Designing a nanobody against a RelE/ParE family toxin

The target is a type II toxin-antitoxin system RelE/ParE family toxin from Bacillota: MKFQIELTERADRDLRNIFLYIALDLGSSKNAEKQVNRLWTAIHSLNELPERYRRYEKEPWYSRGIRIFPIDNYVALYIPYTEEQIVRIVMIMYSGRDISEQLNMV

The starting binder is a 114-residue nanobody: QVQLVESGGGLVQAEGSLRLSCLVSGDTFSTALVGWYRQAPGKQREFVARINHRGSTNYADSVRGRFTISKDNSKKTLYLQMGSLQPEDTAVYYCRLFDLGDYWGQGTQVTVSS

Predicted complex (target, then binder):
């Protein structure tokens, strides 16, 4: 059964910011495009079996259904809404960041 | 806390039109996924329409072409324009907001008479 993938405004910004960092600060538009394409493809794979990745253990996000999808050096945080058949991509961040701190900022 | 208040429901004749409104409190309206659901007596609540932060819309097959979802970010208001109404559209209509939380309004009754 296929789910519709819905990126939040924050997730849209995160992808743009990842692109800009790699392209401008690291000086490689080619690597920026590759990384963003990999992230895009990976998060859209959540259209099937979106409950396969672990829930974030800390409240209130555990109860809200936040899940963690590691992709390269990044994590995508997302919520599957099974009855609605949608997956909300909440944010995409470098895997070294504090998830709780970042979720509190939105 | 986010609060959602629906209005605009009522009694309407078949083939008629009705416009629902949902006033949303809080700061997340413009960036959230928002939508309409409905529940007819004795049935499960079902999806009607939703609109995301980019303005992209999605409709249930049963209402496509007859209903239009829209929003006004400055008024923090979600709309559902319902046309060509039929008795099977009779239901309590709910607005719903998805951000990190999941919020529902209390509903507004729409009754379509034959």
């Amino acid at each position: 059964m296929k789910f519709q993938i819905e990126l939040t405004e924050r997730a849209d910004r995160d992808l743009r910011n990842i692109f800009l960092y790699i392209a401008l600060d690291l000086g490689s538009s080619k690597n920026a495009e590759k990384q963003v394409n990999r992230l895009w493809t990976a998060i859209h794979s959540l259209n099937e079996l979106p409950e396969r990745y672990r829930r974030y253990e800390k409240e209130p996000w555990y109860s809200r259904g936040i899940r963690i999808f590691p992709i390269d050096n990044y994590v995508a945080l997302y919520i599957p809404y099974t009855e609605e058949q949608i997956v909300r991509i909440v944010m995409i961040m470098y895997s070294g960041r504090d998830i709780s701190e970042q979720l509190n900022m939105v | 806390q986010v609060q959602l208040v629906e209005s605009g429901g009522g009694l309407v004749q078949a083939e008629g039109s009705l416009r629902l409104s949902c006033l949303v409190s809080g700061d997340t309206f413009s960036t959230a996924l928002v939508g309409w659901y409905r529940q007819a007596p004795g049935k499960q609540r079902e999806f009607v329409a939703r609109i995301n932060h980019r303005g992209s819309t999605n409709y249930a097959d049963s209402v496509r072409g007859r209903f239009t979802i829209s929003k006004d970010n400055s008024k923090k208001t979600l709309y559902l324009q319902m046309g060509s109404l039929q008795p099977e559209d009779t239901a309590v209509y709910y607005c719903r907001l998805f951000d990190l939380g999941d919020y529902w309004g209390q509903g507004t009754q729409v009754t379509v008479s034959s």

The site spans target strands carrying Gln4, Glu6, Tyr81, Ile86, Arg88 and Val90, and helices carrying Glu9, Asp12, Glu84 and Leu103. At the start, the binder's CDR2 meets the stretch from target Gln4 to Asp12, CDR1 rests against target Glu9 and Arg88, and CDR3 covers target Glu84 and the hydrophobic residues. Numbering is sequential along each chain and follows no antibody scheme.

All structures here are predictions, and effects on binding are computed from them, not measured. Every edit is in the binder, and each mutant is made from and compared with the parent, the best design so far.

Changing arginine 50 to proline gives a large predicted loss. In the parent, this CDR2 arginine hydrogen-bonds to target Gln4, whereas the mutant cannot be placed reliably on the toxin. Proline cannot donate that bond and may also distort the strand leading into the loop.

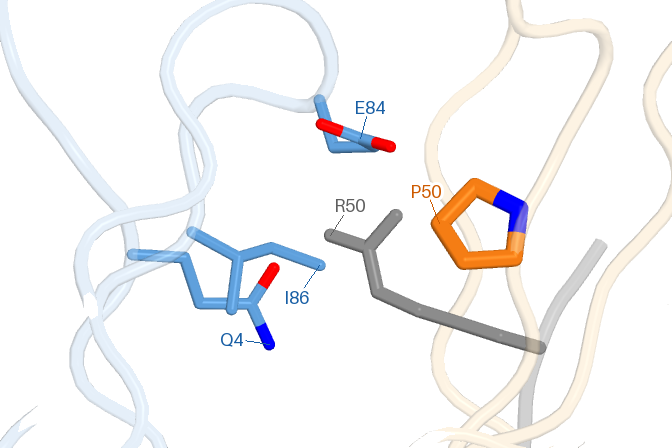
Arginine 50 to proline, with the old side chain in gray, the new one in orange, and target Gln4, Glu84 and Ile86 in blue. These views use one predicted model apiece and draw its polar contacts as dashes; the text counts only contacts that most of the models share.

Phenylalanine 98 to isoleucine with leucine 100 to glutamate is a predicted loss. Binder Ile98 still lies against target Tyr81 and adds a backbone hydrogen bond to target Arg88, but gives up target Ile86. Binder Leu100 nestles against target Val90, Leu103 and Val106, while Glu100 only grazes target Arg64 and Val106. A charge probably suits that greasy patch poorly, though either edit could contribute.

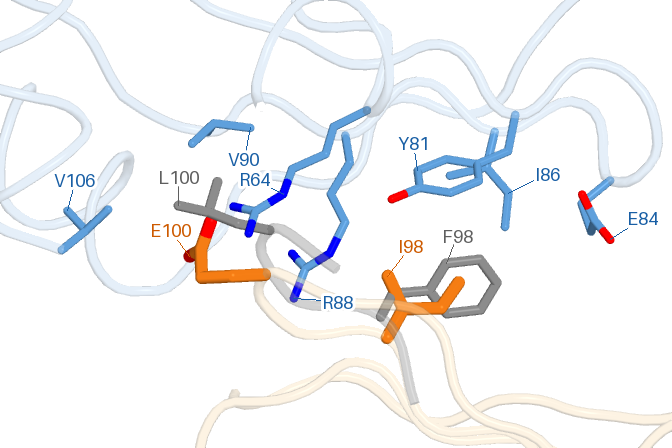
Leucine 100 to glutamate and phenylalanine 98 to isoleucine, with target Arg64, Tyr81, Ile86, Arg88, Val90 and Val106.

Asparagine 52 to arginine with aspartate 99 to lysine brings a large predicted loss. The parent's Asn52 hydrogen-bonds to target Glu6, and its Asp99 sits at the edge of target Tyr81 and Arg88. No dependable complex emerges for the mutant. Lysine may be repelled by target Arg88, and arginine may be too long for the space asparagine fills.

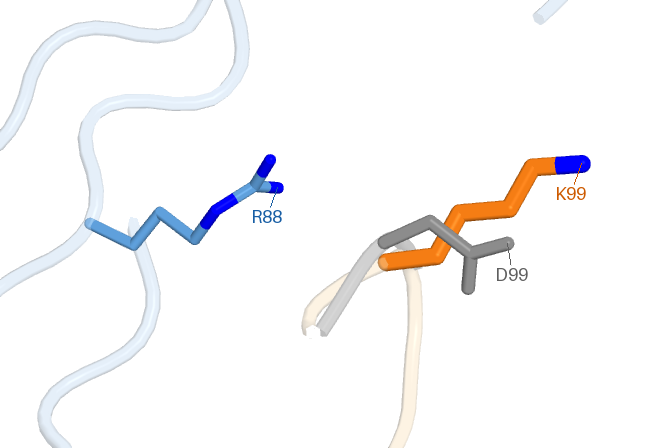
Aspartate 99 to lysine, with target Arg88.

Pairing leucine 33 to phenylalanine with arginine 50 to lysine produces a large predicted loss. Binder Leu33 leans on target Arg88 and binder Arg50 bonds to target Gln4, but the mutant's placement is uncertain. Although both edits keep their chemical class, a ring may crowd position 33, and lysine lacks arginine's spread of hydrogen-bond donors.

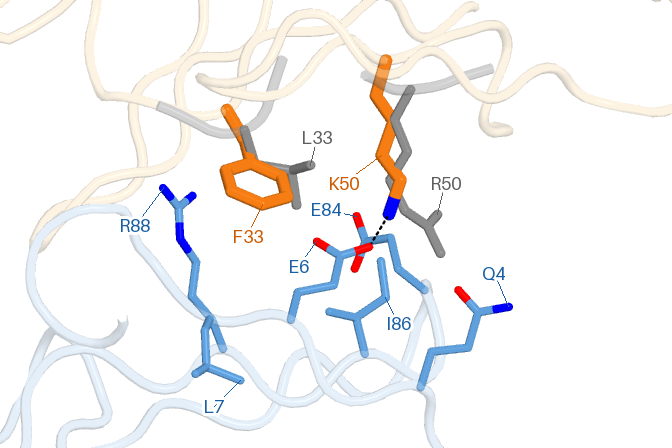
Leucine 33 to phenylalanine and arginine 50 to lysine, with target Gln4, Glu6, Leu7, Glu84, Ile86 and Arg88.

Alanine 32 to phenylalanine with phenylalanine 98 to arginine is a predicted gain, and this mutant becomes the parent. Binder Arg98 stays against target Tyr81 and trades contact with target Ile86 for a salt bridge to target Glu84. Arginine plausibly fits because it can lie along a ring while pairing with an acid. Binder position 32 only brushes target Arg88 before and after. Hydrogen bonds appear from binder Ser30, His53 and Asp99 to target Glu9, Leu7 and Tyr81 respectively, while binder Thr31, Tyr37 and Arg50 lose contacts. This mutant alone cannot separate the two edits.

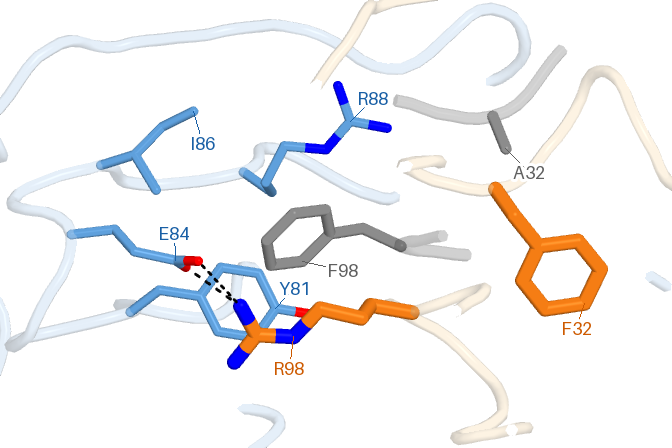
Phenylalanine 98 to arginine and alanine 32 to phenylalanine, with target Tyr81, Glu84, Ile86 and Arg88.

Threonine 31 to tryptophan with aspartate 99 to tyrosine results in a large predicted loss. Binder Asp99 now hydrogen-bonds to target Tyr81 and forms a salt bridge with target Arg88, which binder Thr31 only skims. The mutant has no trustworthy binding arrangement, perhaps because it removes that charge pair while adding two bulky rings.

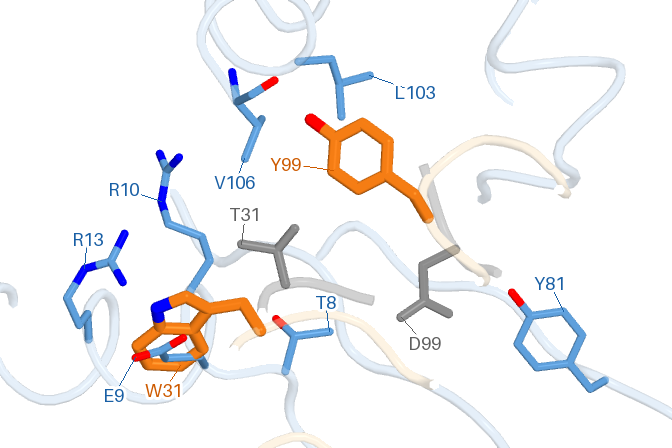
Aspartate 99 to tyrosine and threonine 31 to tryptophan, laid onto the parent's pose, with target Thr8, Glu9, Arg10, Arg13, Tyr81, Leu103 and Val106.

With leucine 33 to glutamine and arginine 54 to asparagine, the predicted loss is large. In the parent, Leu33 contacts target Arg88 and Arg54 pairs with target Asp12. The mutant's complex is too uncertain to read, but glutamine offers less nonpolar surface and asparagine cannot form the salt bridge, so either could be responsible.

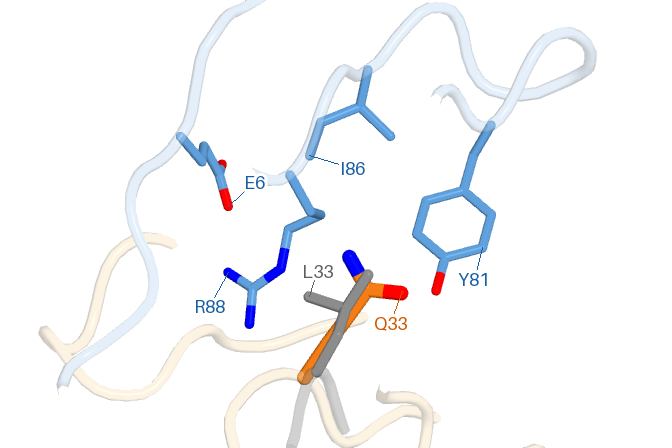
Leucine 33 to glutamine, laid onto the parent's pose, with target Glu6, Tyr81, Ile86 and Arg88.

Phenylalanine 32 to methionine with aspartate 102 to leucine leads to a large predicted loss. Binder Phe32 hardly reaches target Arg88, and binder Asp102 has no lasting partner on the toxin. These contacts do not explain why the mutant finds no reliable placement.

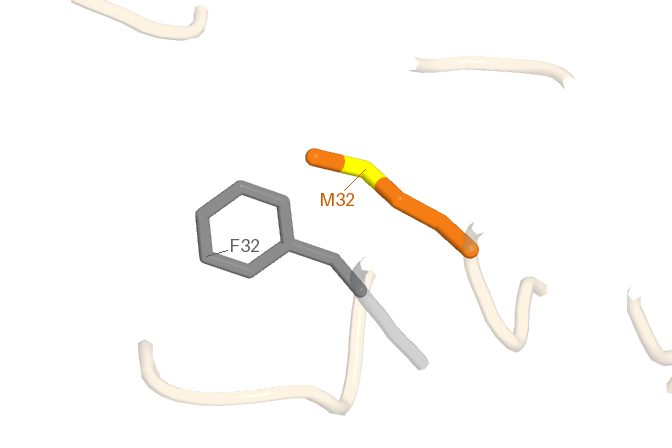
Phenylalanine 32 to methionine, with no target residue close enough to be drawn.

Threonine 31 to isoleucine with arginine 98 to phenylalanine comes out as a predicted loss. Binder Phe98 keeps target Tyr81 but cannot pair with target Glu84, which binder Arg96 takes up instead. Binder Ile31 gains contact with target Glu9 as binder Ser30 loses its bond there, and binder Asp99 loses some contact with target Tyr81 and Arg88. The result fits a preference for arginine at 98, although the second edit clouds the comparison.

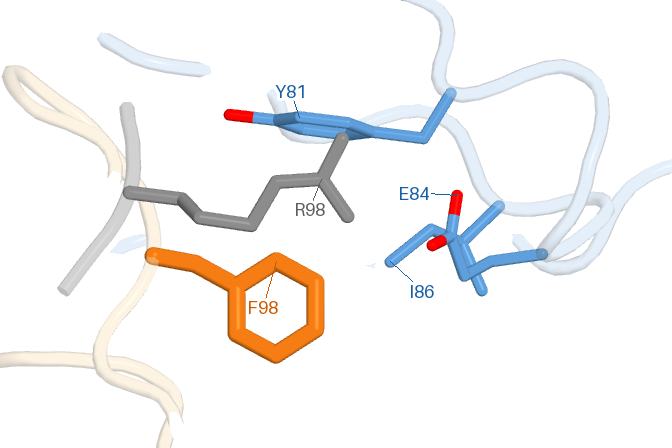
Arginine 98 to phenylalanine, with target Tyr81, Glu84 and Ile86.

Combining arginine 98 to serine with glycine 101 to threonine causes a large predicted loss, and the mutant cannot be positioned with confidence. Serine is probably too short to replace binder Arg98 against target Tyr81 and Glu84. Binder Gly101 scarcely meets target Arg64, but a branched residue there could restrict the shape of CDR3.

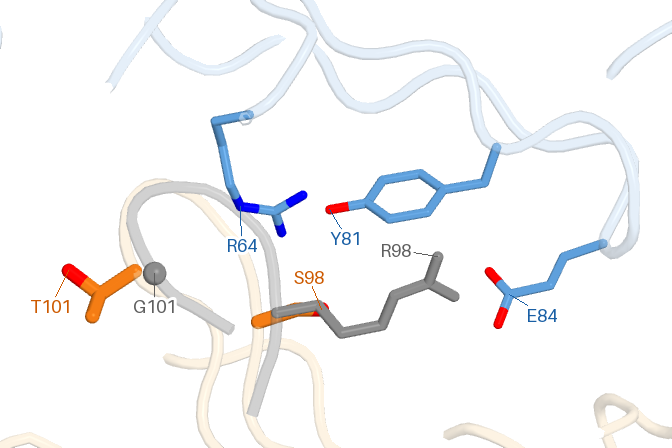
Arginine 98 to serine and glycine 101 to threonine, with target Arg64, Tyr81 and Glu84.

Threonine 31 to serine with histidine 53 to tryptophan yields a predicted gain, and both edits pass into the parent. Like histidine, binder Trp53 hydrogen-bonds to the backbone of target Leu7 and lies against target Thr8 and Glu9. It also rests on target Asp12, where histidine makes a hydrogen bond. Binder position 31 remains marginal to target Arg88. The larger ring, which retains an NH donor, is the likelier source of the gain, but is not tested alone.

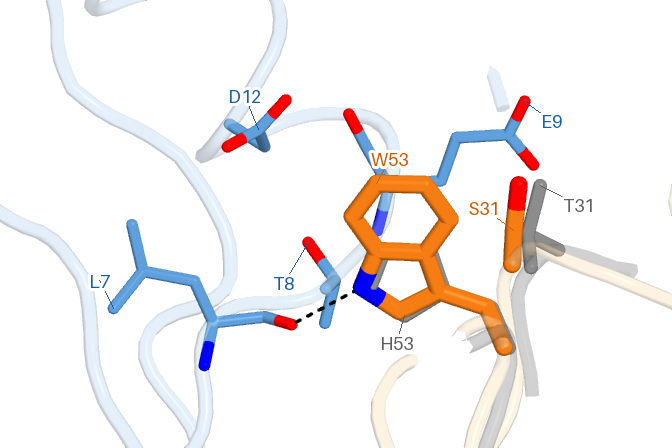
Histidine 53 to tryptophan and threonine 31 to serine, with target Leu7, Thr8, Glu9 and Asp12.

Aspartate 99 to asparagine is a predicted loss. The parent's hydrogen bonds to target Tyr81 and salt bridge to target Arg88 give way to a faint contact with that arginine. New contacts from binder Tyr37 and Arg50 to target Glu84, and binder Arg96 to target Glu83, do not compensate. Since asparagine is nearly the same size, the negative charge appears to matter in this parent.

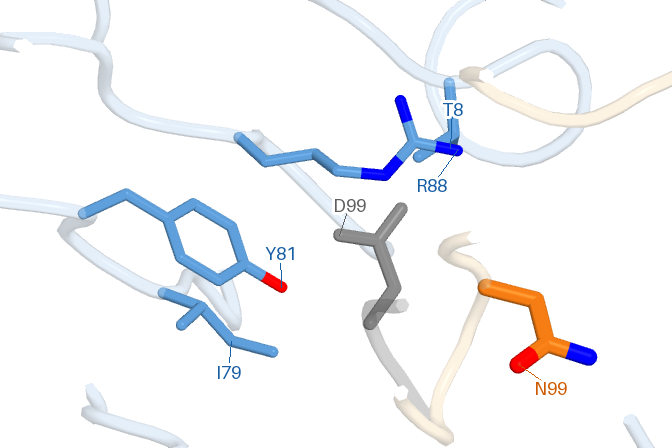
Aspartate 99 to asparagine, with target Thr8, Ile79, Tyr81 and Arg88.

Changing glycine 101 to arginine brings a large predicted loss and leaves no convincing complex. The glycine lies just within reach of target Arg64, so arginine may introduce repulsion. Crowding or lost backbone freedom is also possible, and would fit the earlier threonine mutant too.

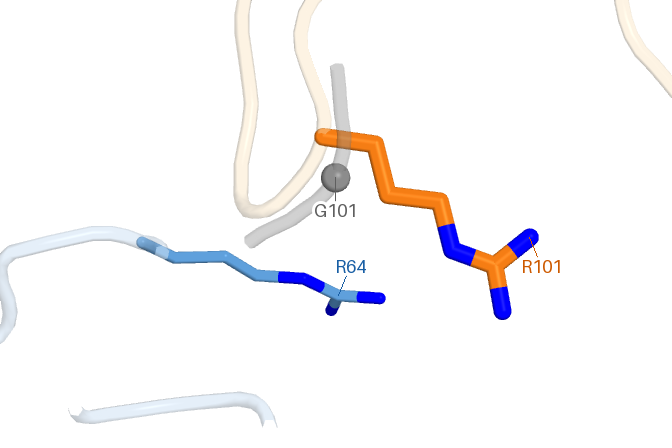
Glycine 101 to arginine, with target Arg64.

Arginine 98 to glycine registers a predicted loss. Its salt bridge to target Glu84 disappears and little contact with target Tyr81 survives, although binder framework residues Tyr37 and Phe47 now meet target Glu84. This single edit supports a contribution from the arginine side chain itself.

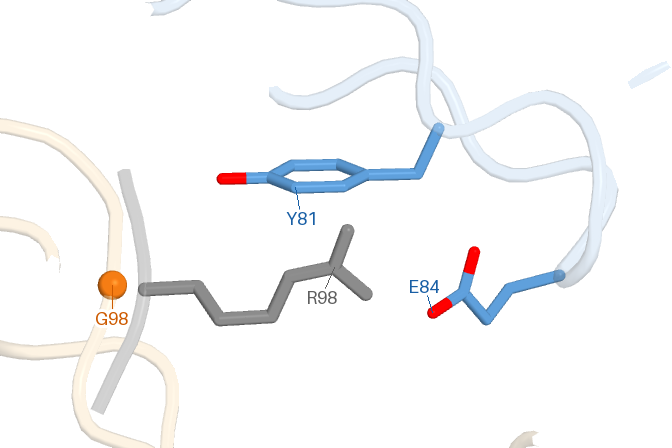
Arginine 98 to glycine, with target Tyr81 and Glu84.

For aspartate 102 to asparagine, the predicted loss is large. Neither residue touches the target consistently, so the contacts offer no explanation. The aspartate might support the conformation or charge balance of CDR3, which would also fit the mutant carrying leucine here.

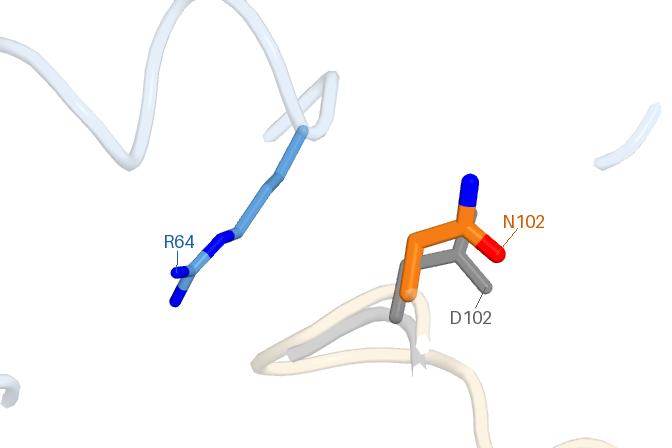
Aspartate 102 to asparagine, with target Arg64.

Serine 30 to lysine leaves predicted binding essentially unchanged, and the parent is kept. The serine hydrogen-bonds to target Glu9, while lysine only brushes it. That bond seems dispensable, and an opposite charge nearby does not guarantee a salt bridge.

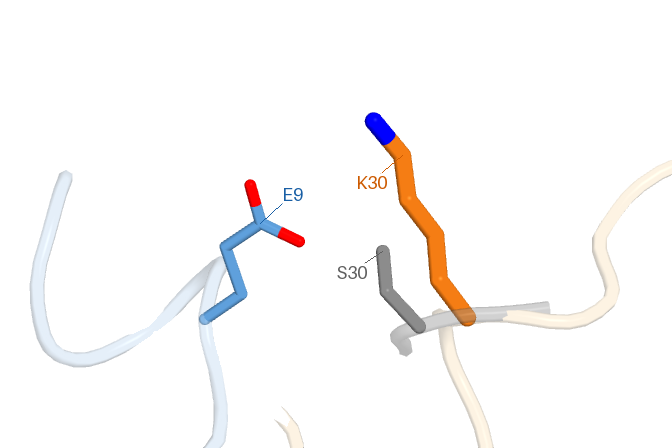
Serine 30 to lysine, with target Glu9.

Asparagine 52 to arginine with aspartate 99 to glutamate gives a large predicted loss, with no well-defined complex. In the parent, Asn52 sits against target Glu6 and Asp99 engages target Tyr81 and Arg88. Glutamate keeps the charge but may overshoot those partners. Arginine at 52 also appears in an earlier large loss, so it may share the blame.

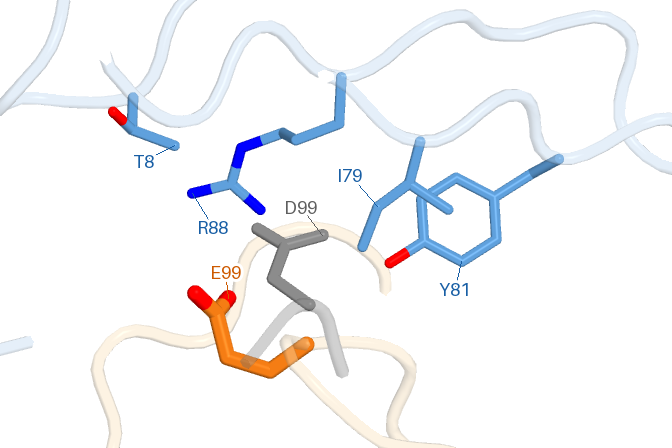
Aspartate 99 to glutamate, with target Thr8, Ile79, Tyr81 and Arg88.

Phenylalanine 32 to alanine produces a large predicted gain, making this mutant the parent. The ring only grazes target Arg88 and alanine has no stable contact, so the main differences lie elsewhere. Binder Tyr37 returns to target Glu84, and binder Arg50 bonds to target Gln4 and pairs with target Glu84. Binder Leu33 and Asp99 give up their packing and hydrogen bonds, respectively, with target Tyr81. The smaller residue probably lets the binder seat differently, which suggests that the earlier gain came from Arg98 despite Phe32.

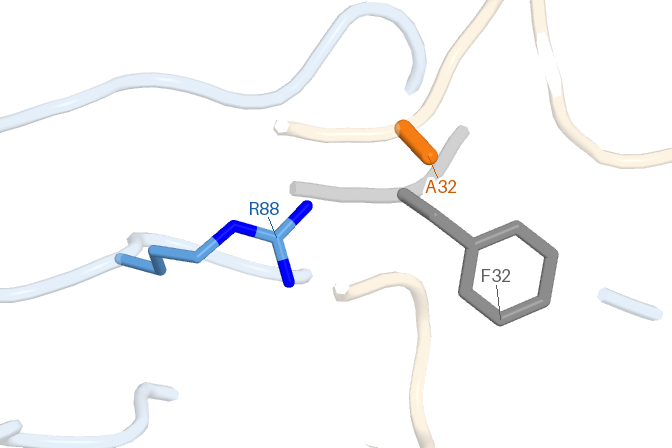
Phenylalanine 32 to alanine, with target Arg88.

This mutant is the best design overall, with a confidently modelled interface and a large predicted gain over the start. It carries threonine 31 to serine, histidine 53 to tryptophan and phenylalanine 98 to arginine: QVQLVESGGGLVQAEGSLRLSCLVSGDTFSSALVGWYRQAPGKQREFVARINWRGSTNYADSVRGRFTISKDNSKKTLYLQMGSLQPEDTAVYYCRLRDLGDYWGQGTQVTVSS

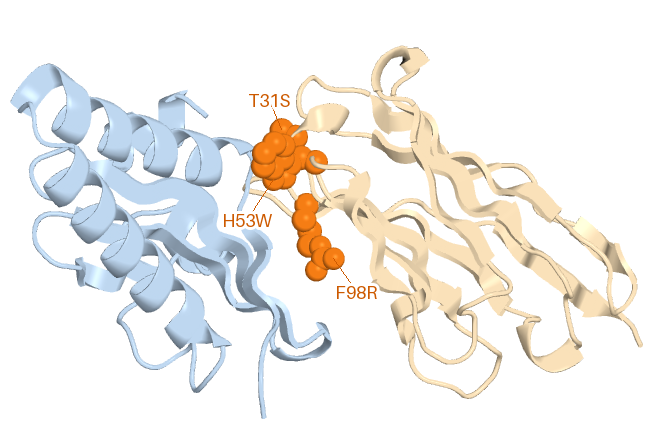
The final complex, with the target in pale blue, the binder in pale orange and side chains that differ from the start as orange spheres.

Against this toxin, the predictions favor a binder that meets the acidic residues with arginines and covers the nonpolar surfaces beside them. Binder Arg98 lies on target Tyr81 and joins binder Arg50, Arg96 and Tyr37 around target Glu84. In CDR2, the favored set is a compact polar Asn52 at target Glu6, a large aromatic donor at 53 along target Leu7, Thr8, Glu9 and Asp12, and Arg54 paired with target Asp12. Binder Leu33 and a short acid at 99 suit target Arg88, and binder Leu100 suits the patch of target Trp61, Val90, Leu103 and Val106. The preferences at 33, 52, 53, 54 and 100 rest on paired edits and are less certain.

The predictions also favor keeping binder Ala32, Gly101 and Asp102, even though they make little direct contact, while position 30 tolerates lysine. They argue against a bulky ring at 32, proline at 50, a very small residue at 98, removal of the acid at 99 or 102, a larger residue at 101 and, more tentatively, a negative charge at 100.